# A nanobody against a bacterial polyketide cyclase

Target, polyketide cyclase: MPHPVRTLTVNIERSCETVAVFLAEPLNFPAWATGLASGIAPGTQGSGAAPDEWIAEAPQGAVFVRFSPANPFGIADHWVRLPDDTVVYVPLRAMRNGSGTTVALTLFRLPGMDDAQFEADAQWVQRDLAKLKTVLESAAA

Starting nanobody, numbered sequentially along its chain: QVQLQESGGGLVQPGGSLRLSCAASGSISNFITVGWYRQPPGKQREWVATINSEGTTAYADSVKGRFAISRDNAKNTVYLQMNDLKPEDTAVYYCNALLDSSTSWGQGTQVTVSS

Folding the sequences together gives this model.
Amino acid sequence: MPHPVRTLTVNIERSCETVAVFLAEPLNFPAWATGLASGIAPGTQGSGAAPDEWIAEAPQGAVFVRFSPANPFGIADHWVRLPDDTVVYVPLRAMRNGSGTTVALTLFRLPGMDDAQFEADAQWVQRDLAKLKTVLESAAA
Amino acid sequence: QVQLQESGGGLVQPGGSLRLSCAASGSISNFITVGWYRQPPGKQREWVATINSEGTTAYADSVKGRFAISRDNAKNTVYLQMNDLKPEDTAVYYCNALLDSSTSWGQGTQVTVSS
Repeated sequence: MPHPVRTLTVNIERSCETVAVFLAEPLNFPAWATGLASGIAPGTQGSGAAPDEWIAEAPQGAVFVRFSPANPFGIADHWVRLPDDTVVYVPLRAMRNGSGTTVALTLFRLPGMDDAQFEADAQWVQRDLAKLKTVLESAAA
Repeated sequence: QVQLQESGGGLVQPGGSLRLSCAASGSISNFITVGWYRQPPGKQREWVATINSEGTTAYADSVKGRFAISRDNAKNTVYLQMNDLKPEDTAVYYCNALLDSSTSWGQGTQVTVSS
């Protein structure tokens, strides 16, 4: 059975190539994605991270994050591994839309999450996407 | 590609101040964002602050109220004013610029906050 889903979007008045470059750098996530990380760093010896994982300081505590490989499609998907080894898939994509970009982030409701928690997460993602827009935009082009 | 050079690091006592500079080899008017990042000893690089082309800023929680990022297009330089420095601010500080479809990193400047 598919879980309930929300896809949240923002339009950014910058080229898709530029937005994709920004999203492809994991170190940039704390500048906008407060629901994922107040800080992030590559995993180190003894951290419990797999070789391709990062450690993120999420609001509920440290988590591990794997990012999609470099790609020409604007894909910045990531997989968040929680302390109990549950893996949360977070699709994230920059898409060309005219001369600008639409960024889409998809949330799946986790098992055991009620509708109020899911809606709160969606509202947080919407605020984070608005921060992404503010960071990347100049005054009217 | 654009070259970035950080300067202004050094040894300072807790509670002190430093101003870091990120000087570009060319005009910064086309930089979409400039960010400061730091790498504490034995730890990995972390984000500190970002300024966009309009002068809008964002800061990591650990530095809010103490650090200020600014840009001077005439001097092709971005600054990080660091006040009320703490031992945990000890790190190599790097700047990074986002341009259309590319990024550029500086080589870093050492900041040491120690009694």

All structures and changes in binding described here were predicted, not measured.

## Gly54 and Arg102

For the binder with glycine in place of Glu54 and arginine in place of Ser102, the call was that predicted binding rose sharply. In CDR2, Glu54 had rested against target Ser138 and Ala139, hydrogen-bonding to the latter's backbone; glycine only grazed Ser138. In CDR3, Arg102 found no lasting partner, and elsewhere binder Thr33 and Asp100 lost contacts. These losses did not explain the gain, but the variant became the working design.

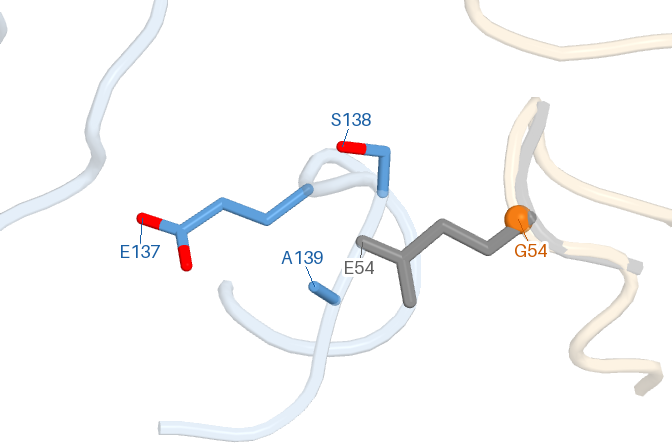
Glycine in place of Glu54 near target Glu137, Ser138 and Ala139, with the old side chain gray, the new orange and the target blue. In every panel, a dashed line is a polar contact in that particular model; the description keeps to bonds found in a majority of the models.

## Val33 and Glu99

With valine in place of Thr33 and glutamate in place of Leu99, the model gave a roughly equivalent binder. In CDR1, valine packed against target Phe22 and Val135, which threonine had only brushed, while position 99 stayed out of steady contact. Neither substitution was kept.

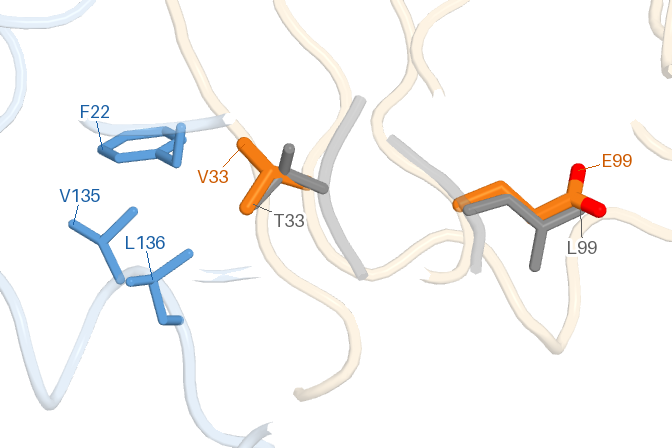
Val33 and Glu99, with target Phe22, Val135 and Leu136.

## Arg33

For predicted binding, arginine in place of Thr33 was very harmful. No reliable pose emerged, perhaps because a long, charged side chain suited the hydrophobic patch around target Phe22 and Val135 poorly.

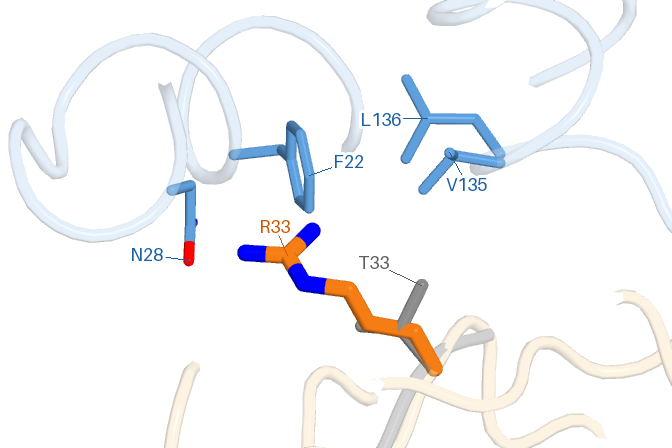
Arg33 overlaid on the earlier pose, with target Phe22, Asn28, Val135 and Leu136.

## Val32

For this binder, valine in place of Ile32 greatly hindered modelled binding. Isoleucine had nestled against target Arg14, Thr18 and Leu136. Valine was just one methyl group smaller, yet the complex could not be placed confidently, leaving the cause unclear.

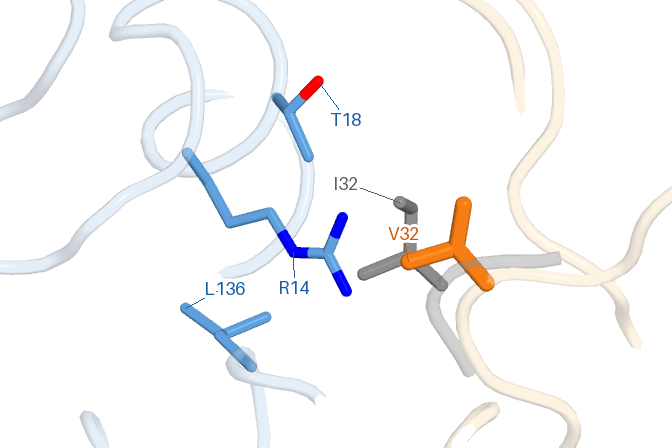
Val32 overlaid on the earlier pose, with target Arg14, Thr18 and Leu136.

## Ile103

The call for isoleucine in place of Thr103 was that predicted binding fell steeply. This CDR3 threonine had only skimmed target Val21, too little contact to explain why the variant had no dependable pose.

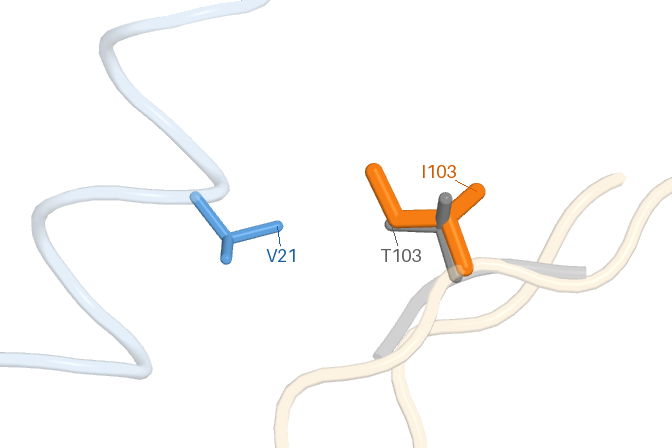
Ile103 overlaid on the earlier pose, with target Val21.

## Arg32 and Asp52

With arginine in place of Ile32 and aspartate in place of Asn52, the binder was predicted to be far inferior, and its pose was uncertain. Arginine may have been repelled by target Arg14. Asn52 had hydrogen-bonded to the backbone of target Thr134 and Glu137, and aspartate lacked its donor group. Either substitution could have been responsible.

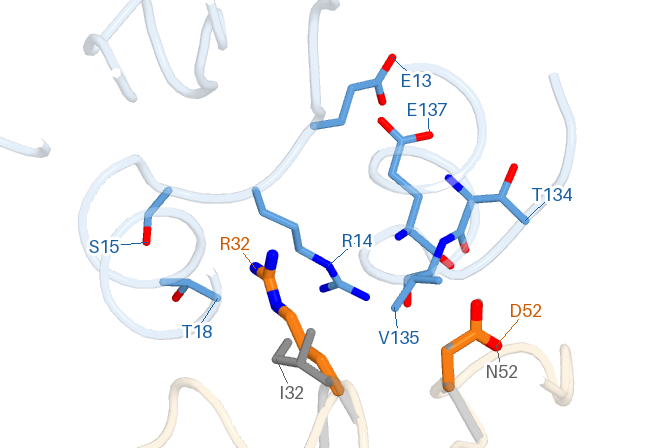
Arg32 and Asp52 overlaid on the earlier pose, near target Arg14, Thr18, Thr134 and Glu137.

## Asn54

For computed binding, asparagine in place of Gly54 was strongly detrimental. It restored packing against target Ser138 and Ala139, and binder Thr33 regained its contact with target Val135. More contact was evidently not enough; the loop may have needed glycine's small size or backbone freedom.

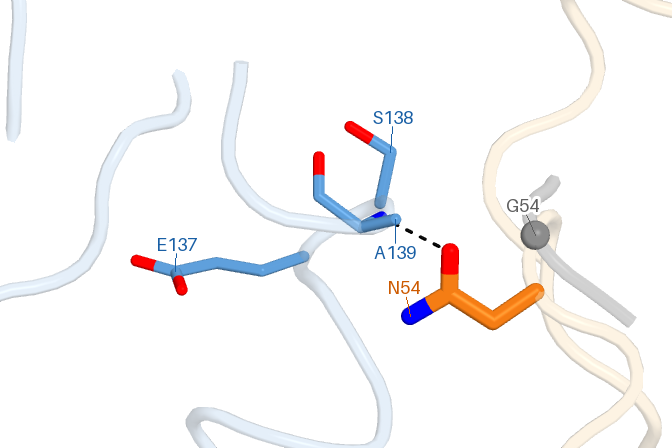
Asn54 with target Glu137, Ser138 and Ala139.

## Glu54 and Pro101

Glutamate in place of Gly54, together with proline in place of Ser101, severely hindered predicted binding and left no trustworthy pose. Ser101 had lain against target Glu17 and Thr18, with a backbone hydrogen bond to Thr18. Proline, lacking an amide hydrogen, might have disrupted that bond, but the loss of glycine could also have mattered.

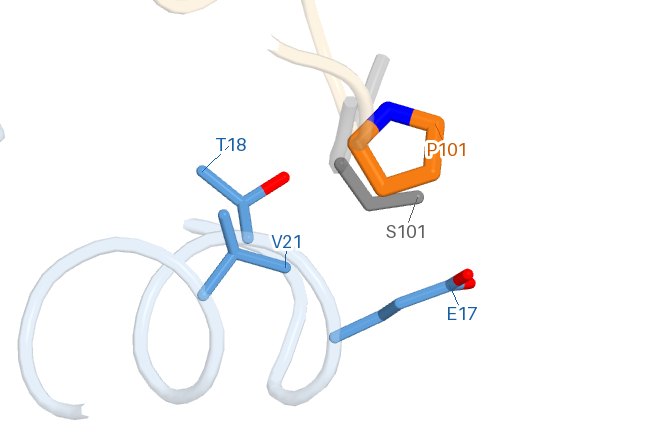
Pro101 with target Glu17, Thr18 and Val21.

## Val50 and Val101

For valine in place of both Thr50 and Ser101, the call was that modelled binding went down. In CDR2, position 50 still grazed target Ala31 but lost its light touch on Val135. Val101 kept target Glu17 but gave up both the packing and the hydrogen bond with Thr18, a plausible cost that was not isolated.

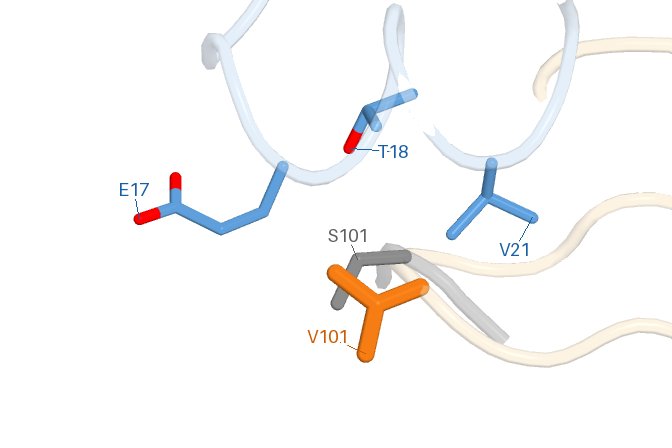
Val101 with target Glu17, Thr18 and Val21.

## Val32 and Thr34

With valine in place of Ile32 and threonine in place of Val34, the prediction was a superior binder. Val32 met target Arg14, Thr18 and Leu136, as isoleucine had, and position 34 made no steady contact before or after. Since Val32 alone had fared badly, Thr34 apparently helped it indirectly, perhaps by adjusting CDR1. Both entered the working design.

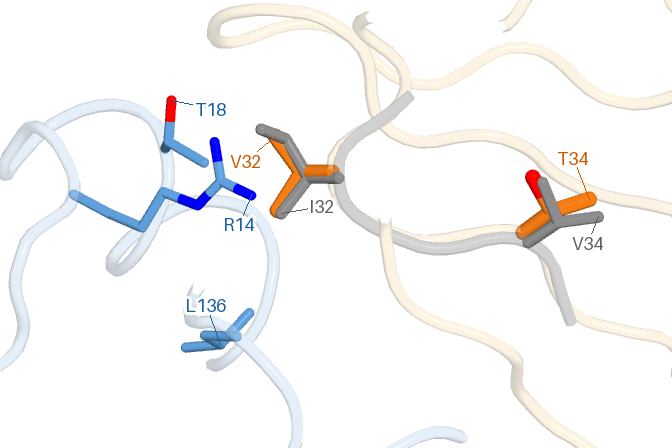
Val32 and Thr34, with target Arg14, Thr18 and Leu136.

## Val58

For predicted binding, valine in place of Ala58 was beneficial. This CDR2 alanine had scarcely reached target Ala31, whereas valine packed against both Ala31 and Val135. Its extra methyl groups probably filled a hydrophobic gap, and it joined the working design.

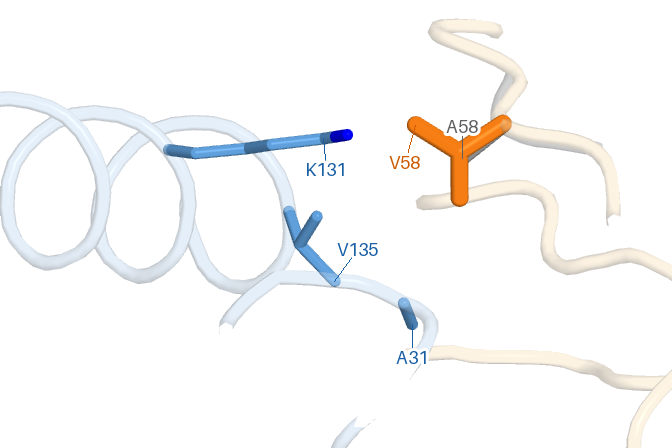
Val58 with target Ala31, Lys131 and Val135.

## Ile33 and His54

Isoleucine in place of Thr33, with histidine in place of Gly54, greatly hindered computed binding. Ile33 packed against target Phe22 and Val135, as threonine by then did. His54 leaned on target Ser138 and hydrogen-bonded to its backbone. Despite other new contacts, binder Val32 lost target Leu136, and binder Val58 traded target Val135 for Lys131. Histidine may have shifted the fit, though isoleucine could have contributed.

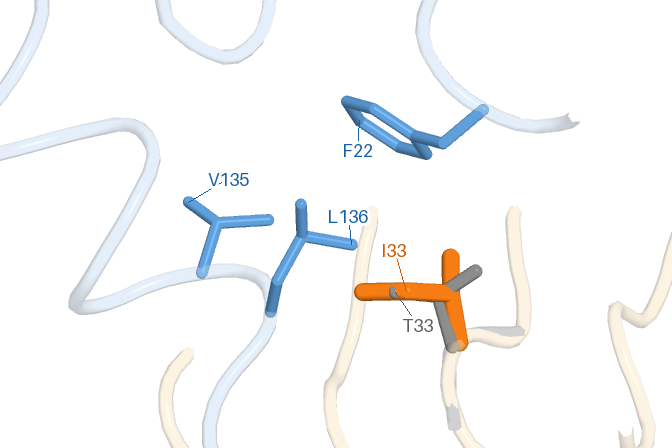
Ile33 with target Phe22, Val135 and Leu136.

## Arg53 and Leu54

The call for arginine in place of Ser53 and leucine in place of Gly54 was a large drop in predicted binding, with no convincing pose. Ser53 had hydrogen-bonded to target Arg14, so arginine may have brought like charges together, while leucine again added bulk at position 54. Their effects could not be separated.

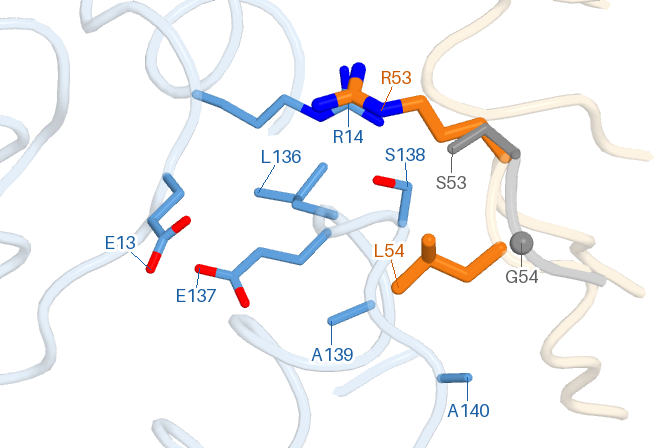
Arg53 and Leu54 overlaid on the earlier pose, near target Arg14, Glu137, Ser138 and Ala139.

## Gly52 and Glu56

With glycine in place of Asn52 and glutamate in place of Thr56, the model gave an inferior binder. Glycine lost the hydrogen bonds to the backbone of target Thr134 and Glu137. Glu56 pressed closer to Thr134, and binder Ser53 gained bonds to the backbone of target Glu137 and Ser138, but these apparently did not compensate.

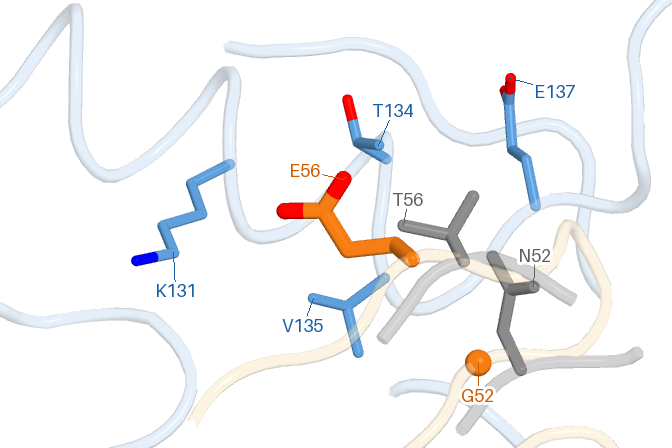
Gly52 and Glu56, with target Lys131, Thr134, Val135 and Glu137.

## Pro101

For modelled binding, proline in place of Ser101, this time alone, was harmful. Both residues packed against target Glu17. Binder Asp100 gained a hydrogen bond to target Thr18, while binder Gln44 lost contact with target Thr44. These changes offered no clear explanation, though proline may have constrained CDR3 unfavorably.

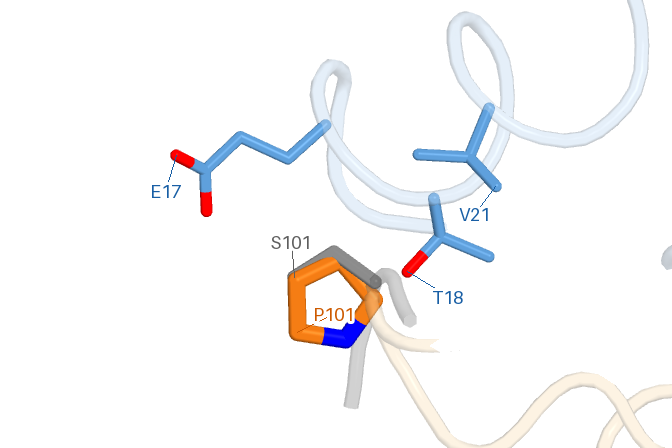
Pro101 with target Glu17, Thr18 and Val21.

## What the target wanted

The best design carried Val32, Thr34, Gly54, Val58 and Arg102. It had a confidently modelled interface and was predicted to bind far better than the starting nanobody.

Its sequence: QVQLQESGGGLVQPGGSLRLSCAASGSISNFVTTGWYRQPPGKQREWVATINSGGTTVYADSVKGRFAISRDNAKNTVYLQMNDLKPEDTAVYYCNALLDSRTSWGQGTQVTVSS

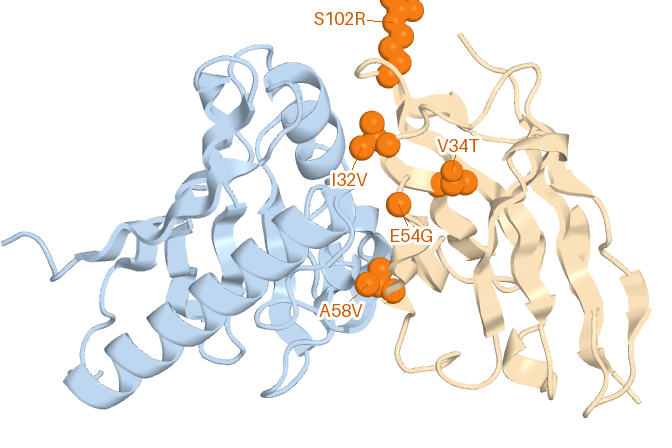
The final complex, with the target pale blue, the binder pale orange and substituted side chains as orange spheres.

The predictions favored compact side chains against the target's helices. Binder Val32, accompanied by Thr34, met target Arg14, Thr18 and Leu136; Thr33 met Phe22 and Val135; Val58 bridged Ala31 and Val135; and Leu98 covered Thr18, Val21 and Phe22.

The binder's framework, never varied, supplied larger side chains. Tyr37, Arg45 and Trp105 surrounded target Leu27, with Tyr37 also hydrogen-bonding to Asn28. Trp47 lay on target Pro30 and Ala31, and Gln44 on Ala41, Pro42 and Thr44.

In CDR2, the predictions favored keeping the small hydrogen-bonding residues Asn52 and Ser53, followed by glycine at 54; in CDR3, they favored Ser101 and Thr103. They disfavored arginine at 33, proline at 101 and every tested replacement of Gly54, as well as variants bringing arginine near target Arg14. Added contacts alone were no guarantee of better predicted binding.